Client: The target is UreE, a bacterial urease accessory protein, and the residue that stands out at its binding site is a tryptophan. The binder is a small helical protein of 86 residues. These are the starting sequences.
Target, UreE: MLEFTENLGHREDLQPTEQVTLTYEQRGKCRQRLRLDSGQEAGLFLQRGQVLQEGDVLRAGETLAVVRNAAEPVVTAVAPNWETLARACYHLGNRHAPLQLGHKWLRFTPDHVLEELAESLGLRLRREEAAFVPEGGAYGGRHSHA
Starting binder: GDDDDDDEDDEEEDEDLRRMRHFVNIMRGLLAQLQKEKNPEDKKELKKVLKLMAELFMQEDARKNPNAKEVLKEVAEIMKALDDVQ

Computed backbone of the complex, before any changes:
Amino acid sequence: MLEFTENLGHREDLQPTEQVTLTYEQRGKCRQRLRLDSGQEAGLFLQRGQVLQEGDVLRAGETLAVVRNAAEPVVTAVAPNWETLARACYHLGNRHAPLQLGHKWLRFTPDHVLEELAESLGLRLRREEAAFVPEGGAYGGRHSHA
Amino acid sequence: GDDDDDDEDDEEEDEDLRRMRHFVNIMRGLLAQLQKEKNPEDKKELKKVLKLMAELFMQEDARKNPNAKEVLKEVAEIMKALDDVQ
């Protein structure tokens, strides 16, 4: 079984022969069992505190695998203007919700309380499958200083 | 020696600082959107609301936490960047 013990980061000079597609939660786990997109079983054994990012190249001996963000259940909440979006960011942020931000929209993991709050603030919601890459902080960017 | 420089023992203060950091991360995300915004009316609107968010933060959250120096510096940087946006 392949054992990925190194994250080489973004390496455009390399040509990975394998690919692994991971959800937001999986990208935060330094030790886990993986199934590569080829169907091959593998293990991940990285130093604690790392968060995998789209395009990171993982190494298992001579085998390289590139990380891709999985499409996963999300709620995308669209605001009619920036003022409404910013107010929603403030209130949802007070509940410590990981948020992804885009052009007059925000995204979070499905949660009835957050959905009701977002609607009450004037956002229009849709449930969809998409990559979830929240703005830095406790989930997506949490690790020690360099 | 890079281990043990972290705030490892103050869970309550870590939690408060974590809340402030989360809010600042959101403000930085909005600042990034502002810098990409091409529509002049949307730029003006986003600049206004982001400035209000930073001012509210400075009034209530930052003054109560003695460990918030870095966060206060980041908010000040956001406010300066707002002044540079046309």
What surrounds that tryptophan?

Consultant: It is the target's W82, and in the starting model binder residues Q33, E37, D42, E45 and L46 all meet it. D42 also forms a salt bridge with the target's K104. Further along, binder residues F23 and L56 rest against the target's Y90, while L30 reaches A86 and L101. These structures, and every verdict on binding that follows, are computed; no experiment stands behind them.

Client: Take the loop between the binder's first two helices. What does the mutation E37Y do?

Consultant: Predicted affinity falls, so the starting design remains the parent. E37 hydrogen-bonds to the target's W82, whereas Y37 has no reliably modelled position. Tyrosine is bulkier and lacks glutamate's negative charge, which may be why it suits this spot less well.

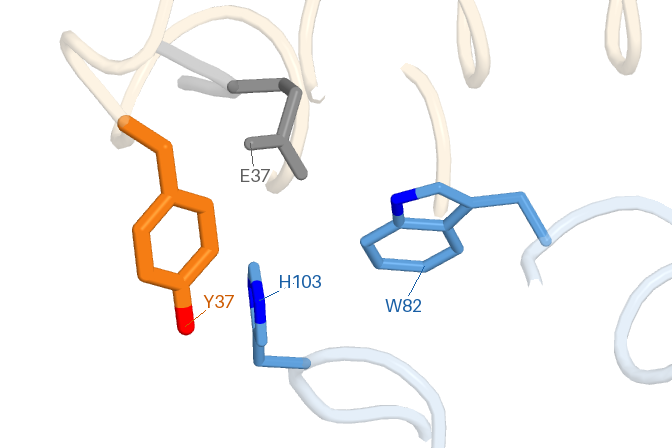
E37Y in close-up, with the old side chain gray, the new one orange, and the target's W82 and H103 blue. Throughout, dashed lines are the polar contacts of just the one model drawn; the text goes by what most predictions agree on, which may be fewer bonds.

Client: Next is a double mutation, N25A + E41A, with one change in helix 1 and one in helix 2.

Consultant: This one brings a predicted gain, and the double mutant becomes the parent. N25 sits against the target's G136; A25 sits against E135 instead, and the whole pose shifts. Position 41 has no lasting contact with the target before or after. As the two mutations arrive together, the gain can't be assigned to either.

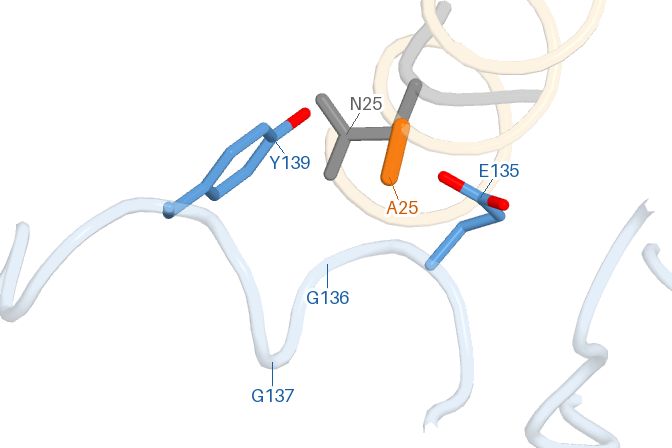
The N25A mutation, with the target's E135, G136, G137 and Y139.

Client: On that parent, what about L56Q in helix 2?

Consultant: It is expected to enhance affinity by a large margin, and Q56 is carried forward. The contacts don't explain why: in this comparison, neither leucine nor glutamine holds a lasting contact with the target. Glutamine is the more polar of the two, but linking that to the gain would be a guess.

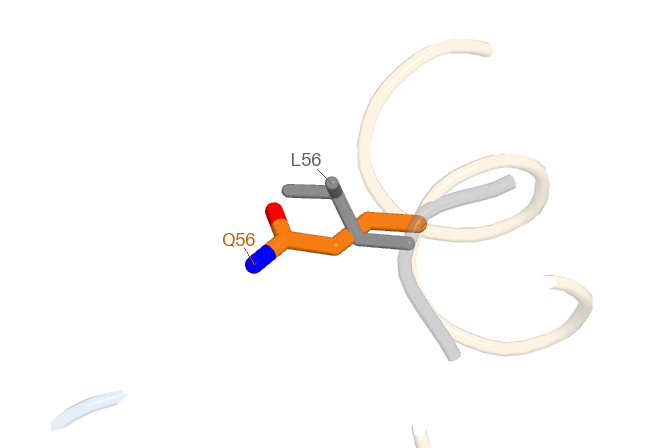
The L56Q mutation, with no target residue close enough to be drawn.

Client: Back in helix 1, L30W puts a much larger side chain in the middle of the interface.

Consultant: A large predicted loss follows, and the parent keeps L30. That leucine lies against the target's W82 and L101, while the model can't place W30 with confidence. Tryptophan is also hydrophobic, so its size is the likelier problem, though that is an inference.

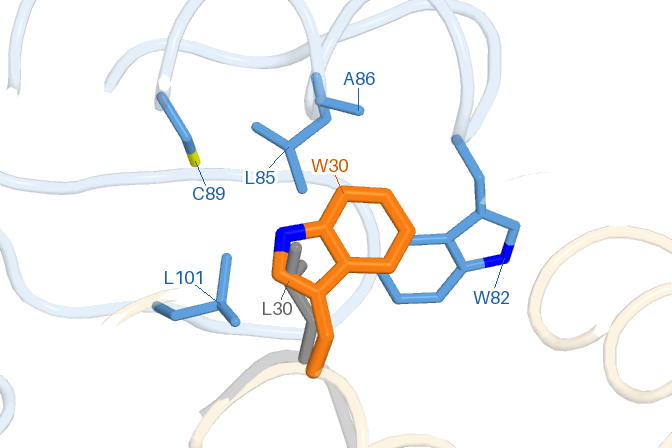
The L30W mutation, with the target's W82, L85, A86, C89 and L101.

Client: And E74Y, out on helix 3?

Consultant: Predicted affinity stays about level, and the parent is unchanged. E74 has no lasting contact with the target; Y74 gains two, against A138 and Y139. Those extra contacts bring no predicted benefit.

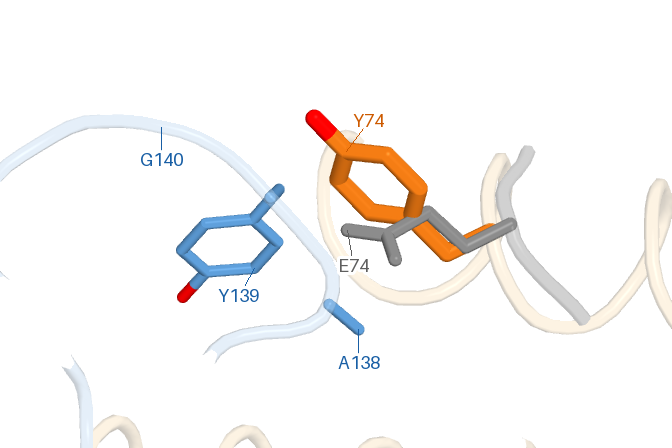
The E74Y mutation, with the target's A138, Y139 and G140.

Client: Position 37 comes up again, this time as E37R, which reverses the charge.

Consultant: Here the design is predicted to bind far more weakly, so E37 stays. The glutamate hydrogen-bonds to the target's W82 and H103. R37 still touches both and keeps a hydrogen bond to H103, so losing contact at this position isn't the whole story. Elsewhere, A25 lets go of the target's E135, and E45 loses its hydrogen bond to the backbone of E83. Tyrosine and arginine both remove the negative charge, so the site probably favors an acid here.

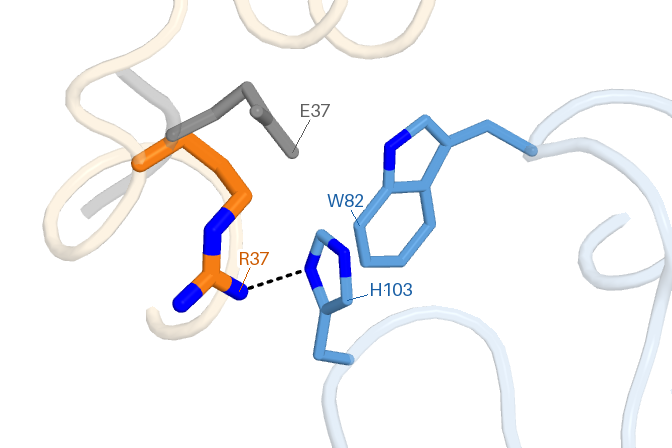
The E37R mutation, with the target's W82 and H103.

Client: What if Q33, in helix 1, becomes greasy, as in Q33L?

Consultant: No real change is predicted, and the parent stands. Q33 lies against the target's W82 and G102 and hydrogen-bonds to the backbone of H103. L33 gives up that bond and adds contact with L101, while E37 loses its hydrogen bond to W82. Hydrophobic contact may be making up for the lost polar ones.

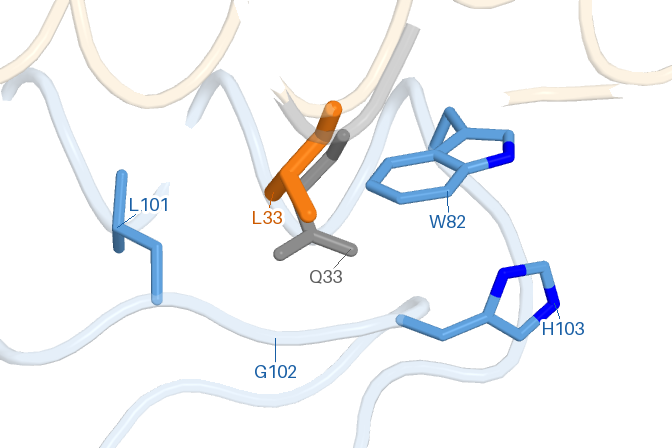
The Q33L mutation, with the target's W82, L101, G102 and H103.

Client: Then F23M, near the start of helix 1, where an aromatic ring gives way to a flexible chain.

Consultant: Predicted affinity rises, and M23 enters the parent. Phenylalanine and methionine touch the same three target residues, Y90, G93 and N94, so the list of contacts doesn't account for the gain. One possibility is that methionine's slimmer, more flexible chain fits this surface better.

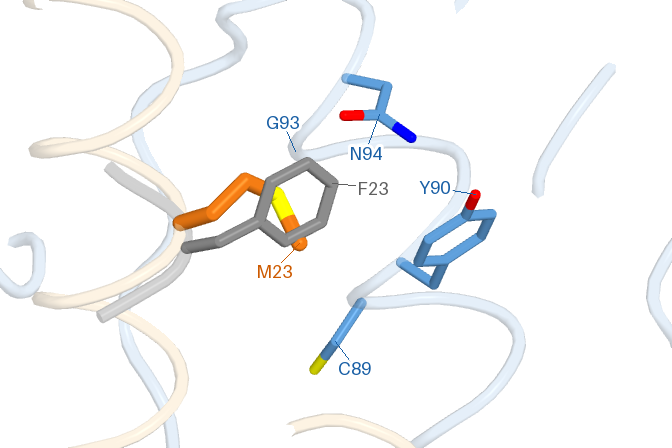
The F23M mutation, with the target's C89, Y90, G93 and N94.

Client: One turn further along the same helix, M27F does the reverse, swapping methionine for phenylalanine.

Consultant: It is modelled as neutral, so the parent keeps M27. Neither side chain has a lasting contact with the target. A few contacts appear elsewhere, including R19 against the target's N94 and a hydrogen bond from D61 to Y90, yet the prediction doesn't improve.

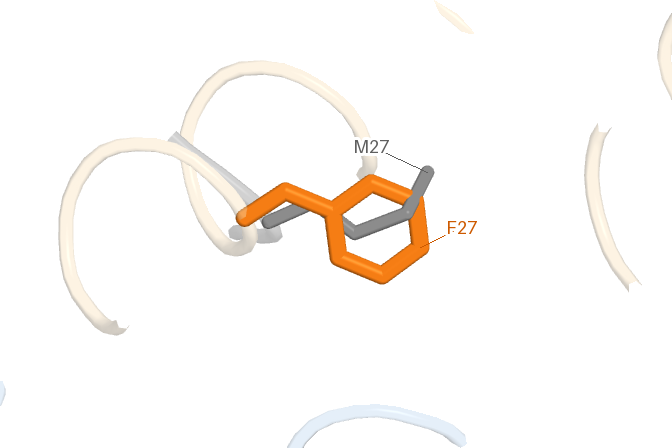
The M27F mutation, with no target residue close enough to be drawn.

Client: Now a pair in helix 2, D42F + E45M, trading two acids for hydrophobic residues.

Consultant: The pair is expected to reduce affinity severely, and the parent keeps both acids. D42 touches the target's W82 and forms a salt bridge with K104. E45 also touches W82 and hydrogen-bonds to the backbone of E83, despite the like charge of that residue's side chain. Neither replacement can be placed reliably. Losing the charge pairing with K104 is a plausible cause, but the two mutations were never separated.

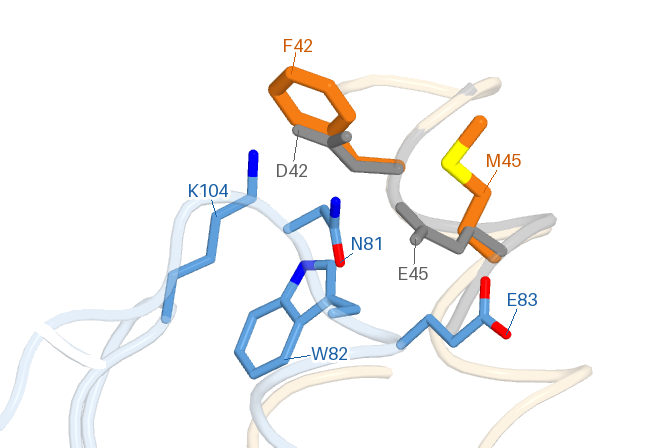
D42F + E45M laid onto the earlier design's pose, with the target's N81, W82, E83 and K104.

Client: Position 23 returns, as M23Y.

Consultant: A steep drop in affinity is predicted, and M23 stays. Y23 keeps its contact with the target's Y90 but loses G93 and N94. The pose shifts too: R19 loses a hydrogen bond to N94, and H22 no longer meets H96. Both aromatics tried here, phenylalanine and tyrosine, are predicted to be weaker than methionine, so a bulky ring seems to suit this patch less well.

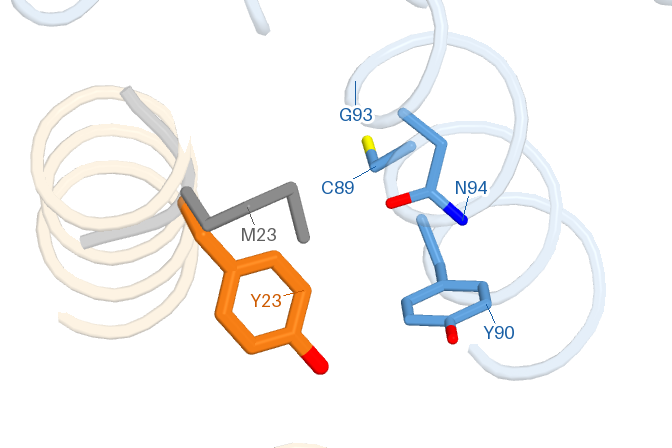
The M23Y mutation, with the target's C89, Y90, G93 and N94.

Client: Does A32R, also in helix 1, find a partner?

Consultant: Predicted affinity barely moves, and the parent is unchanged, although R32 does find one. It forms a salt bridge with the target's E135, where A32 has no lasting contact. A new charge pair isn't enough by itself to lift the prediction.

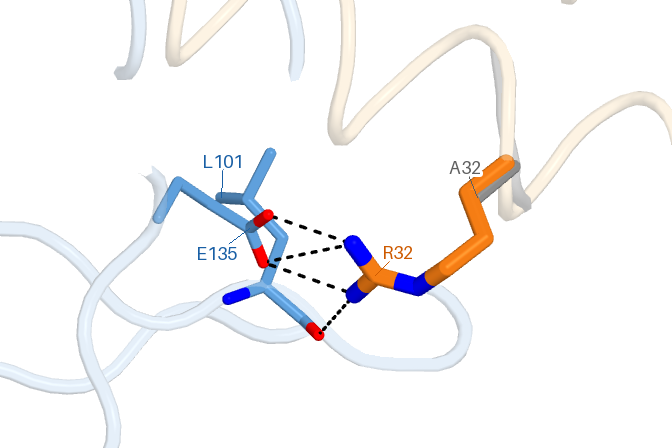
The A32R mutation, with the target's L101 and E135.

Client: L52Q is the same swap as L56Q, one turn earlier in helix 2.

Consultant: This time the forecast is flat, and L52 remains. Neither version has a lasting contact with the target, and the one recorded loss is A25's contact with E135. The benefit predicted for glutamine at 56 therefore doesn't extend to 52.

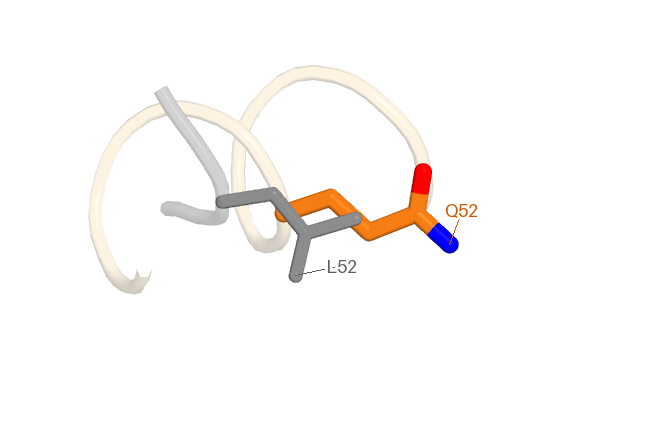
The L52Q mutation, with no target residue close enough to be drawn.

Client: What of R18G, at the beginning of helix 1?

Consultant: It comes out about even with the parent, which keeps R18. The arginine has no lasting contact with the target in this parent, and G18 only grazes H96 and Y139. R19 and R21 pick up contacts with N94 and Y139, while Q33 loses its hydrogen bond to the backbone of H103.

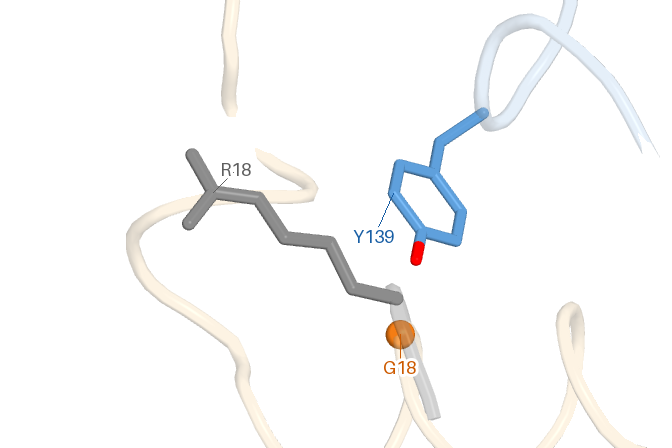
The R18G mutation, with the target's Y139.

Client: And R21S, in the same stretch?

Consultant: There is no meaningful predicted difference, so R21 stays. The arginine makes only slight contact with the target's Y139 and H145, and S21 makes none that lasts. With so little to lose, a neutral result is unsurprising.

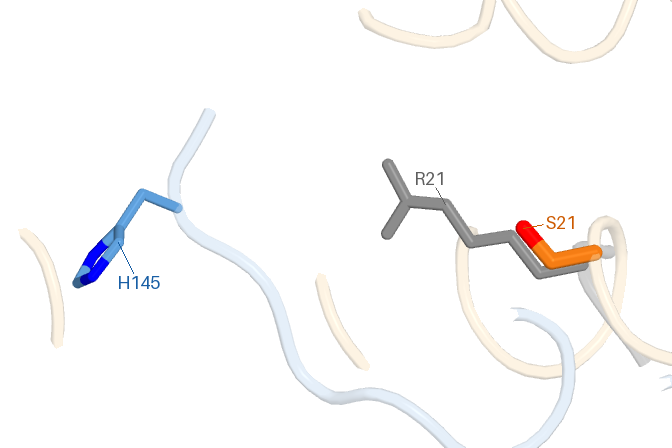
The R21S mutation, with the target's H145.

Client: Turning to helix 2, how does M53F fare?

Consultant: The two designs are predicted to bind about equally well, and M53 is kept. Methionine touches the target's A86 and Y90; phenylalanine keeps Y90 but exchanges A86 for C89. Both are hydrophobic, which may be why either is tolerated.

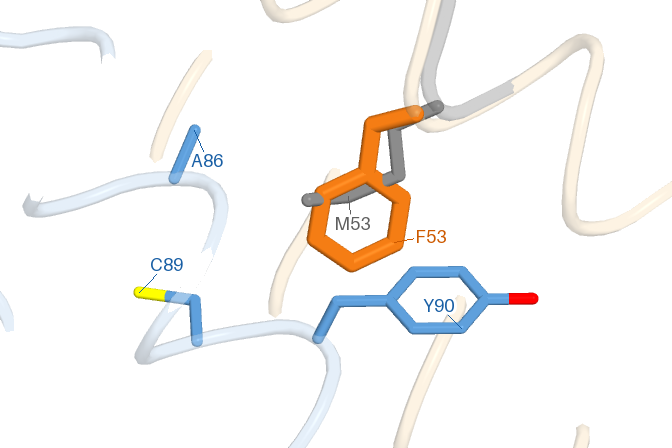
The M53F mutation, with the target's A86, C89 and Y90.

Client: L46G strips away a side chain that faces the tryptophan.

Consultant: Even so, predicted affinity holds steady, and the parent keeps L46. The leucine rests on the target's W82, which G46 hardly reaches. D42 also loses its contact with W82, but L30 gains L85 and C89, which may offset the loss.

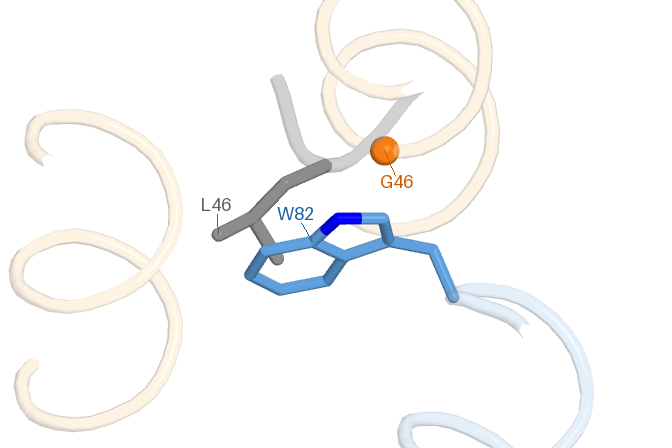
The L46G mutation, with the target's W82.

Client: Which design stands at the end?

Consultant: The parent carrying N25A, E41A, L56Q and F23M is the overall best, and it is predicted to bind far more strongly than the starting design.
Final binder: GDDDDDDEDDEEEDEDLRRMRHMVAIMRGLLAQLQKEKNPADKKELKKVLKLMAEQFMQEDARKNPNAKEVLKEVAEIMKALDDVQ

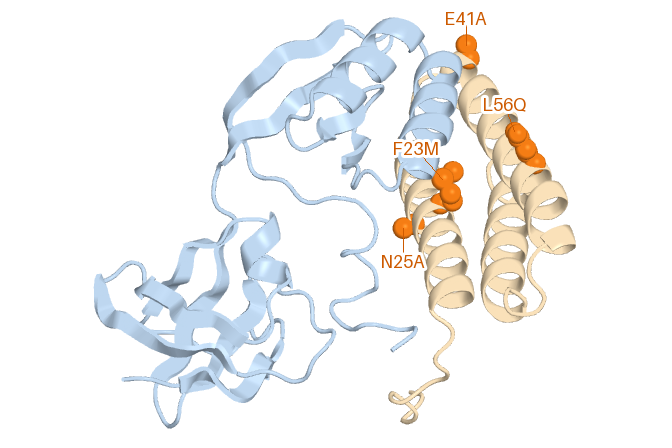
The whole final complex, with the target pale blue, the binder pale orange, and the side chains that differ from the start shown as orange spheres.

Client: So what does this target want from a binder?

Consultant: The predictions favor acids facing the target's W82 and K104. Glutamate at 37 outperforms both tyrosine and arginine, while D42 and E45 are best kept, though they were only tested together. Position 30 calls for a hydrophobic side chain of leucine's size, not tryptophan. Against Y90, G93 and N94, position 23 favors methionine over either aromatic tried. Glutamine is strongly favored over leucine at 56; in the final model it hydrogen-bonds to Y90, though that contact was absent when the swap was compared. Alanines at 25 and 41 help as a pair, with the credit unresolved.

Positions 33, 46 and 53 touch the target yet tolerate the changes tried. What to avoid is bulk at 23 and 30, loss of the acid at 37, and counting new contacts at the edge as gains: Y74 and R32 both add them without any predicted improvement.